The target was the TF-B3 domain-containing protein from Daucus carota subsp. sativus.

Target sequence: MDLSGVVVEKFIKILTIADMESDEMKLPGKIISKYGNLIPNTFLLKFLNGYEVPVMHNEENGTISGLSTVYADLDLKVGEMLVFEFDGSMHFNVYVIGTDRLEIEYPCVVHQFQKTRPRNGISLPLKYHTRFLV

Starting nanobody, numbered sequentially along its chain: QVQLVETGGGSVQAGDSLTLSCAASERIFRRFDMGWYRQVPGKEREPVAALSSRTGRTNYADSVEGRFTISRDNAKNTMYLRMSSLKPEDTAVYYCAAGASIDFSGDPAYWGQGTQVTVSS

A model of the two together, with the target as the first chain:
Amino acid sequence: MDLSGVVVEKFIKILTIADMESDEMKLPGKIISKYGNLIPNTFLLKFLNGYEVPVMHNEENGTISGLSTVYADLDLKVGEMLVFEFDGSMHFNVYVIGTDRLEIEYPCVVHQFQKTRPRNGISLPLKYHTRFLV
Amino acid sequence: QVQLVETGGGSVQAGDSLTLSCAASERIFRRFDMGWYRQVPGKEREPVAALSSRTGRTNYADSVEGRFTISRDNAKNTMYLRMSSLKPEDTAVYYCAAGASIDFSGDPAYWGQGTQVTVSS
Repeated sequence: MDLSGVVVEKFIKILTIADMESDEMKLPGKIISKYGNLIPNTFLLKFLNGYEVPVMHNEENGTISGLSTVYADLDLKVGEMLVFEFDGSMHFNVYVIGTDRLEIEYPCVVHQFQKTRPRNGISLPLKYHTRFLV
Repeated sequence: QVQLVETGGGSVQAGDSLTLSCAASERIFRRFDMGWYRQVPGKEREPVAALSSRTGRTNYADSVEGRFTISRDNAKNTMYLRMSSLKPEDTAVYYCAAGASIDFSGDPAYWGQGTQVTVSS
């Protein structure tokens, strides 16, 4: 028995166009009822290729936000399926299943959160996509 | 409102070639896998070809495999169906479809207005 009492839970989300035009996703009711108070306010989505993105949990609404970055960085398509795996840690493992029902080949993505520095009232986003070798 | 526009249909003789084009809005083309379906009057629409934008893999209906080629030009948000060795049995209204899975399962979400292809013997 693991002394941490780790419980692994999985759920899926099949992407619709409405989902992909939103930054938020509702968590399943079962996940909220069992684990809602254990999910930290900020945590990571981790993908098999080493891509990681922070997301925010709104416990009141049972949603997570920050997903528009994921959709863009992985070039996700409507009808593709996200498989989430939660074990009580500071992250969800996430897997993407293509519309052909096979896990996708993940693109090389470098996604780093960098602080933007205000400059003359203009915010400079320091997000860029370069080859990321995992 | 539908943002898929087919062009290139027409009347040809058996053995001829024809290329259909489907222009889509960037919003649709970027987010959906695309394909071609066709419909003979009085029958259900049937899949013809699909192309996975993610993998580049294609699938074709048995009746057209080896004769038809699906392709896409991402810069133009345009998908093509090159049809060669056309037969009278290929006569149908051809539809561009968004959400056309590579395994032909499920129903596409959006359809163009259709373009008629008529192949005379």

All structures were modelled, and every binding effect was predicted from those models rather than measured.

## Mutant 1

Changing binder Arg30 to Ile in CDR1 and Arg54 to Asn in CDR2 was predicted to make binding far worse, and no reliable complex emerged. Arg30 had made a backbone hydrogen bond to target Lys77. Arg54 had formed a salt bridge with target Glu80, hydrogen-bonded to the backbone of Leu74 and Asp75, and rested against Ile104. Short, neutral Asn probably could not span that site, though either mutation may have contributed.

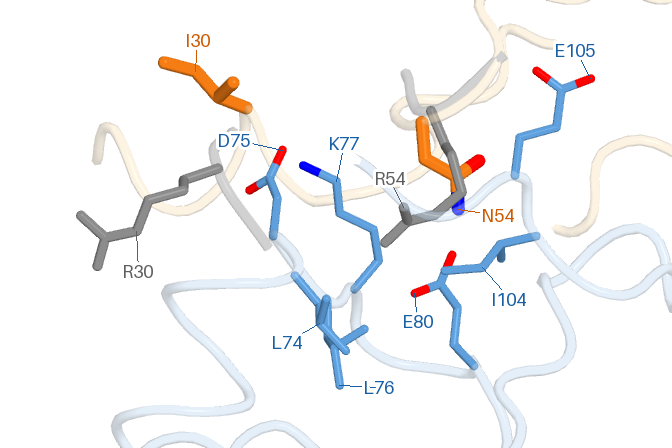
Arg54 to Asn and Arg30 to Ile, overlaid on the earlier pose near target Asp75, Lys77 and Glu80, with old side chains gray, new ones orange and target residues blue. These views use one predicted model apiece and draw its polar contacts as dashes; the discussion ignores those that don't recur across predictions.

## Mutant 2

Arg30 to Thr with Arg31 to Glu, both in CDR1, was computed to be highly unfavorable. The binder could not be placed with any certainty. Its Arg31 had lain against target Ile17 and Met20 and shared a backbone hydrogen bond with Val78. A carboxylate may have been a poor fit for that greasy surface, especially with target Glu21 nearby.

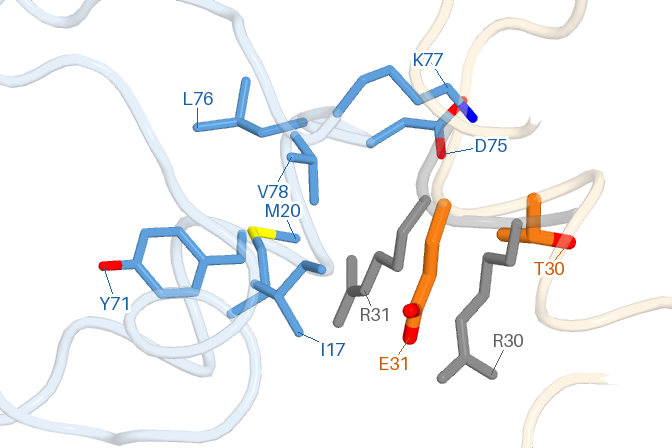
Arg31 to Glu and Arg30 to Thr, with target Ile17, Met20, Lys77 and Val78.

## Mutant 3

With Asp33 to Val in CDR1 and Ser101 to Asn in CDR3, the binder was predicted to bind much worse. Asp33 had hydrogen-bonded to target Thr99, which Ser101 only grazed. Valine's side chain cannot make such a bond, but without a dependable model the cause stayed uncertain.

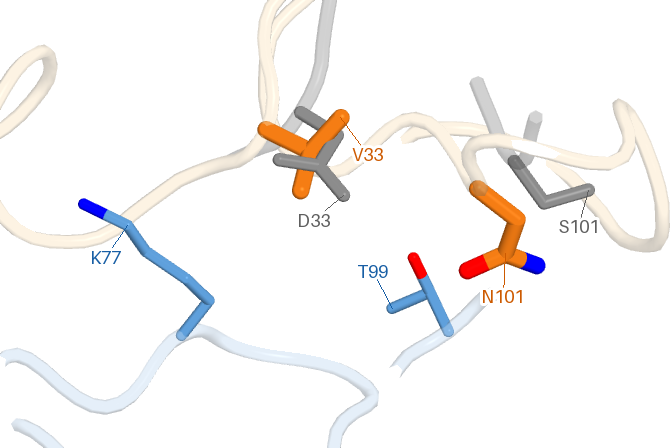
Asp33 to Val and Ser101 to Asn, with target Lys77 and Thr99.

## Mutant 4

The CDR3 mutations Ile102 to Leu and Ala109 to Met were together predicted to be helpful. Leu102 gave up the contact Ile102 had with target Asp100, while Met109 brushed target Val78, which alanine had not reached.

Elsewhere, binder Ser53 gained a hydrogen bond to target Lys77, Arg27 met target Ile17, and Ser101 settled against target Thr99. Binder Arg31 left Ile17, and Asp33 lost its bond to Thr99. The benefit may have come from this general resettling. The mutant became the incumbent.

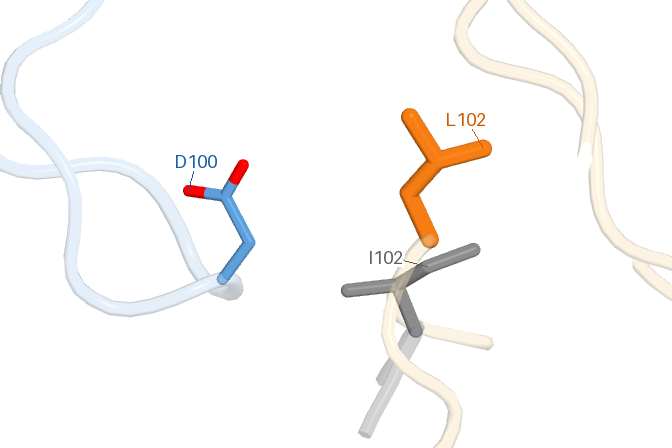
Ile102 to Leu, with target Asp100.

## Mutant 5

Ser53 to Arg in CDR2 plus Asp103 to Ser in CDR3 was predicted to be very harmful, leaving no credible binding mode. Ser53 had hydrogen-bonded to target Lys77, and Asp103 had touched target Asp100 and paired with Arg101. A bulky positive residue at 53 may have crowded and repelled the lysine.

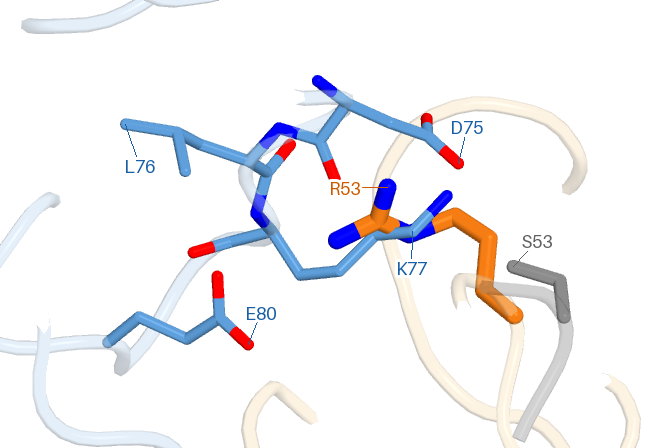
Ser53 to Arg, overlaid on the earlier pose near target Asp75, Lys77 and Glu80.

## Mutant 6

A binder carrying Arg30 to Tyr and Asp33 to Ser was predicted to bind far worse than the incumbent, and its placement was unresolved. Both original residues had met target Lys77, Arg30 through a backbone hydrogen bond and Asp33 only faintly. Those contacts did little to explain so large a loss.

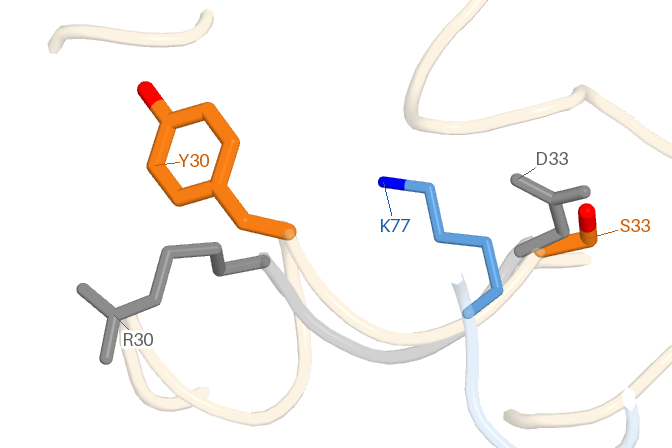
Arg30 to Tyr and Asp33 to Ser, overlaid on the earlier pose beside target Lys77.

## Mutant 7

Combining Arg54 to Val with Ser105 to Gln in CDR3 was computed to be strongly unfavorable. No trustworthy complex formed. Valine could offer neither arginine's salt bridge to target Glu80 nor its side-chain hydrogen bond to the Asp75 backbone, a likely source of trouble. Binder Ser105's hydrogen bond to target Arg101 was also at stake.

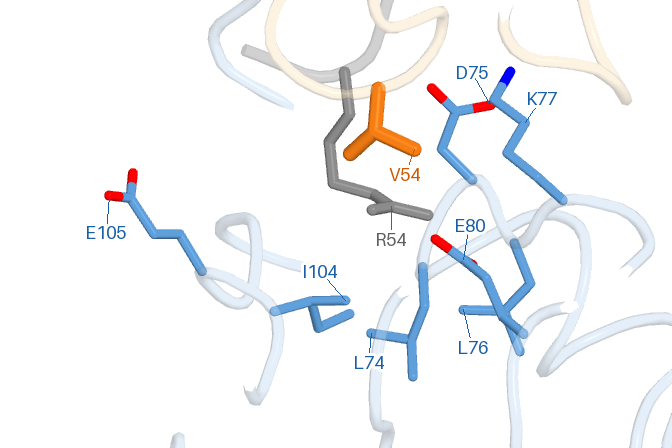
Arg54 to Val, overlaid on the earlier pose near target Asp75, Glu80 and Ile104.

## Mutant 8

Ser53 to Ile and Arg54 to Lys were jointly predicted to be very harmful, again without a convincing pose. Isoleucine removed the hydroxyl that had bonded to target Lys77. Lysine kept a positive charge for target Glu80 but lacked arginine's broad, flat hydrogen-bonding group. Charge alone may have been insufficient, although the neighboring mutation clouded that reading.

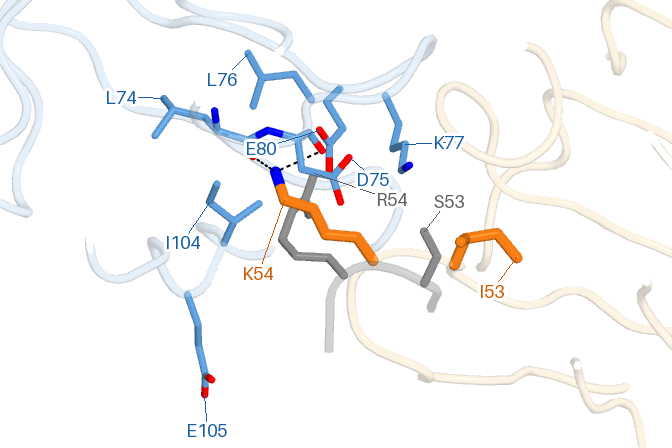
Arg54 to Lys and Ser53 to Ile, with target Asp75, Lys77, Glu80 and Ile104.

## Mutant 9

Much worse binding was predicted for Arg54 to Gln with Asp103 to Gln, and the model found no dependable arrangement. Glutamine can hydrogen-bond, but being neutral it could preserve neither the salt bridge from binder position 54 to target Glu80 nor that from 103 to target Arg101.

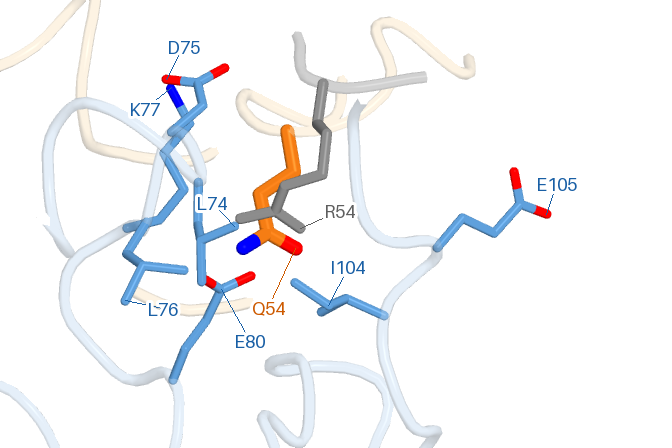
Arg54 to Gln, overlaid on the earlier pose near target Asp75, Glu80 and Ile104.

## Mutant 10

Ser53 to Asp with Asp103 to Tyr was predicted to bind worse. Asp53 replaced serine's hydrogen bond to target Lys77 with a salt bridge, but also sat close to negatively charged target Asp75, which may have offset the gain. Tyr103 lost the pairing with target Arg101 and only skimmed Asp100. Binder Ser105 also released Arg101, and new binder contacts with target Val78 and Thr99 did not compensate.

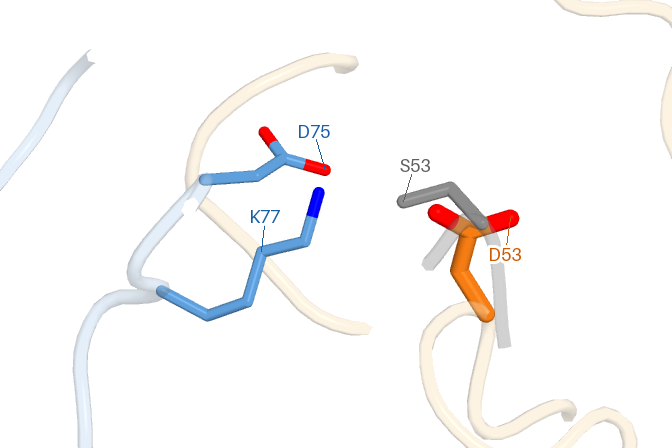
Ser53 to Asp, with target Asp75 and Lys77.

## Mutant 11

Asp33 to Tyr and Ser105 to Tyr were together predicted to be harmless, with no clear benefit. Where Asp33 had only grazed target Lys77, Tyr33 lay against Lys77, Glu80 and Thr99 and hydrogen-bonded to Glu80. Tyr105 exchanged serine's hydrogen bond to target Arg101 for side-chain packing. There was evidently room for both rings, but the added contact brought no predicted advantage, and the incumbent stayed.

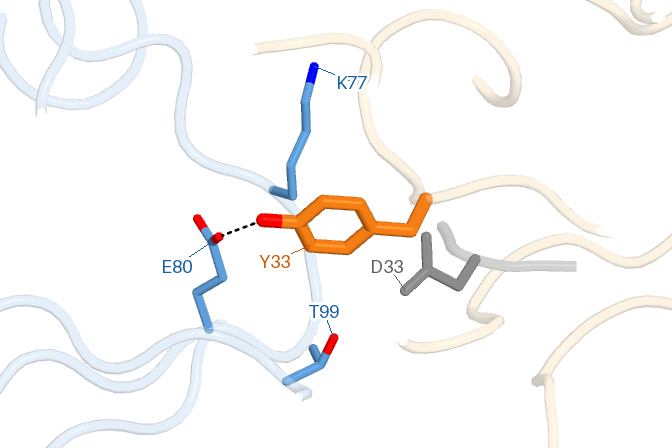
Asp33 to Tyr, with target Lys77, Glu80 and Thr99.

## Mutant 12

The binder with Arg31 to Leu and Asp103 to Ser was predicted to bind better. Leu31 gave up the salt bridge that the incumbent's Arg31 made with target Glu21 and nestled against Met20 and Val78, keeping the backbone hydrogen bond to Val78. A hydrophobic side chain plausibly suited this patch, and binder Ser53 also gained a hydrogen bond to target Asp75.

Ser103 retained only slight contact with target Asp100, and both it and Ser105 lost their links to target Arg101. Those links therefore appeared dispensable, which pointed to Arg53 as the likelier problem in mutant 5. Both mutations were carried forward.

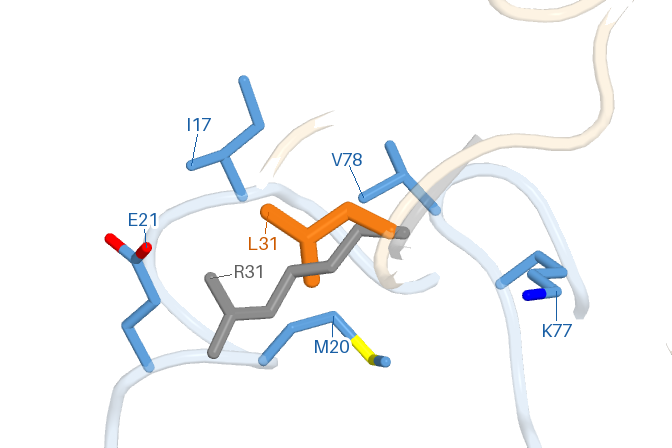
Arg31 to Leu, with target Met20, Glu21 and Val78.

## Mutant 13

Leu102 to Ile, restoring the starting residue, was computed to be favorable. Neither side chain had a lasting target contact in this comparison, so the effect was probably indirect, perhaps through the shape of CDR3. Binder Phe29 gained a backbone hydrogen bond to target Lys77, while Arg54 lost one to the target Leu74 backbone. This became the incumbent, and it hinted that Met109 had been the useful part of mutant 4.

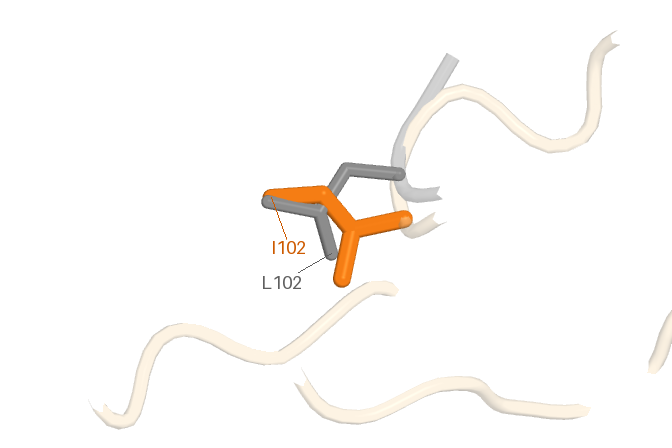
Leu102 to Ile, with no target residue close enough to be drawn.

## Mutant 14

On its own, Arg30 to Gln was predicted to be harmful. Gln30 kept the backbone hydrogen bond to target Lys77, so direct contacts did not explain the loss. Arginine may have helped through longer-range attraction to acidic target residues such as Glu21, an idea consistent with the poor predictions for mutants carrying Ile, Thr or Tyr here.

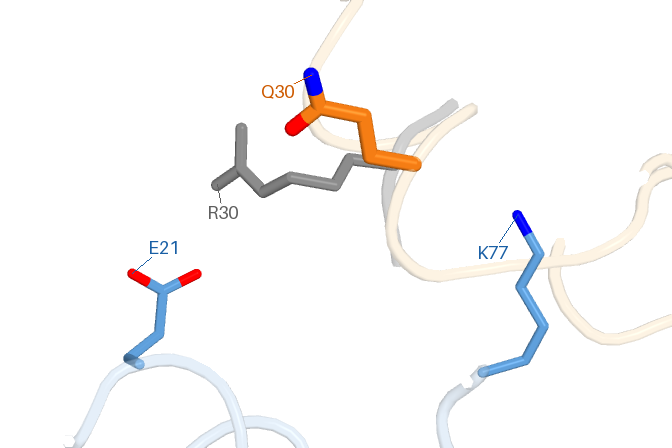
Arg30 to Gln, with target Glu21 and Lys77.

## Mutant 15

Arg54 to His with Ser103 to Ala was predicted to bind far worse. His54 still hydrogen-bonded to the target Leu74 and Asp75 backbone and touched Leu76 and Ile104, but it held Glu80 by a hydrogen bond in place of a salt bridge and no longer reached Pro107. Ala103 lost contact with target Asp100. Binder Ser53 also lost its bonds to target Asp75 and Lys77, and Asp33 left Lys77, suggesting that a shorter residue at 54 unsettled its neighbors.

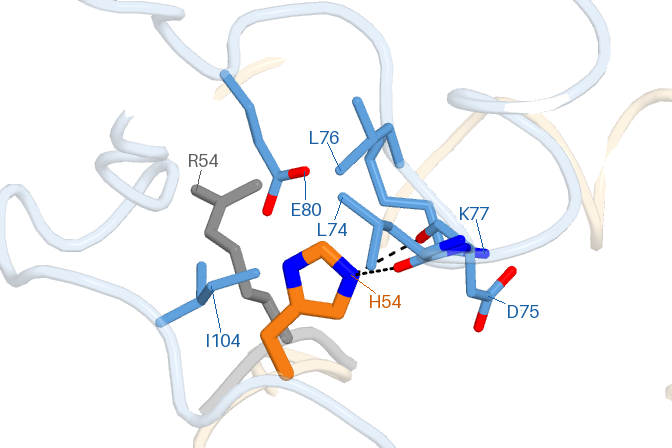
Arg54 to His, with the old binder overlaid on the new pose near target Leu74, Asp75, Glu80 and Ile104.

## Mutant 16

Ser103 to Asn was predicted to be neutral. Asparagine kept serine's contact with target Asp100 and added a hydrogen bond to its backbone. Binder Arg54 and Ser105 gained bonds to the target backbone at Leu74 and Thr99, respectively. Such bonds may only have replaced bonds to water, and Ser103 was retained.

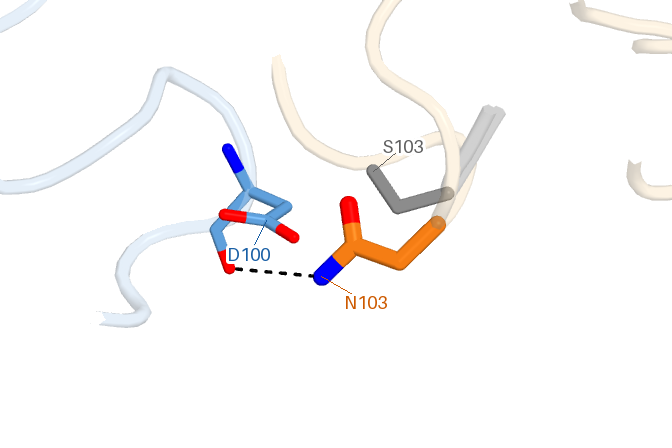
Ser103 to Asn, with target Asp100.

## Mutant 17

Ser105 to Thr was computed to make no real difference. Serine had lightly touched target Thr99, Asp100 and Arg101, and threonine just reached Thr99 and Asp100, as might be expected of a similar residue at the interface edge. Binder Arg30 formed a salt bridge with target Glu21 in this model, but the incumbent stood.

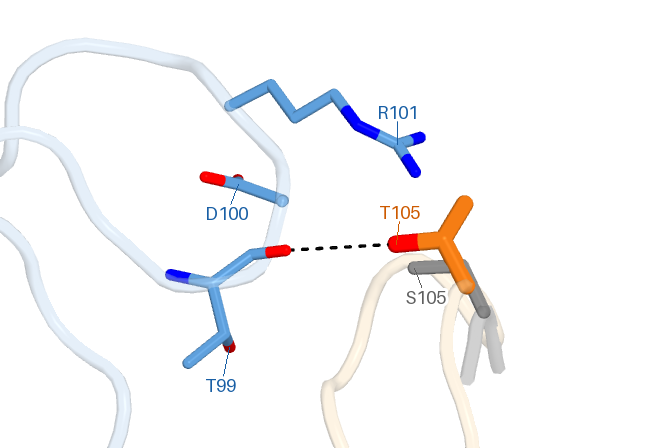
Ser105 to Thr, with target Thr99, Asp100 and Arg101.

## What the predictions favor

The best design was mutant 13, which differed from the start by Arg31 to Leu, Asp103 to Ser and Ala109 to Met. It was predicted to bind far better than the starting nanobody, with a confidently modelled interface.

Final sequence: QVQLVETGGGSVQAGDSLTLSCAASERIFRLFDMGWYRQVPGKEREPVAALSSRTGRTNYADSVEGRFTISRDNAKNTMYLRMSSLKPEDTAVYYCAAGASISFSGDPMYWGQGTQVTVSS

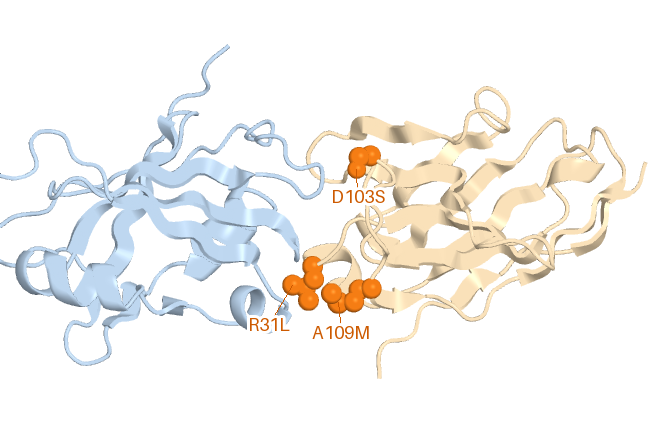
The final complex, with the target pale blue, the binder pale orange and side chains that differ from the start as orange spheres.

The predictions favored hydrophobic cover for target Ile17, Met20 and Val78, supplied by binder Leu31, Phe32 and Tyr110. The CDR1 backbone at positions 29 to 31 hydrogen-bonded to target Lys77 and Val78. Around this patch the models favored positive charge, with binder Arg27 pairing with target Glu21, Arg57 pairing with target Glu105, and Arg30 outperforming glutamine.

In CDR2 they favored a small, neutral hydrogen-bonding residue at 53, able to serve both target Asp75 and Lys77. At 54 they favored arginine, which combined a salt bridge to target Glu80, bonds to the Asp75 backbone and contact with Ile104 and Pro107. Every replacement at 53 or 54 was predicted to bind worse, although each came with a second mutation.

CDR3 appeared more forgiving, accepting Ser or Asn at 103 and Ser or Thr at 105, with no need for a salt bridge to target Arg101. Ile was preferred to Leu at 102, and Met109 was kept without a clearly established role. The predictions argued against replacing Arg30 or Arg54, putting bulk or charge at 53, placing an acid at 31, or assuming that extra contacts would strengthen binding.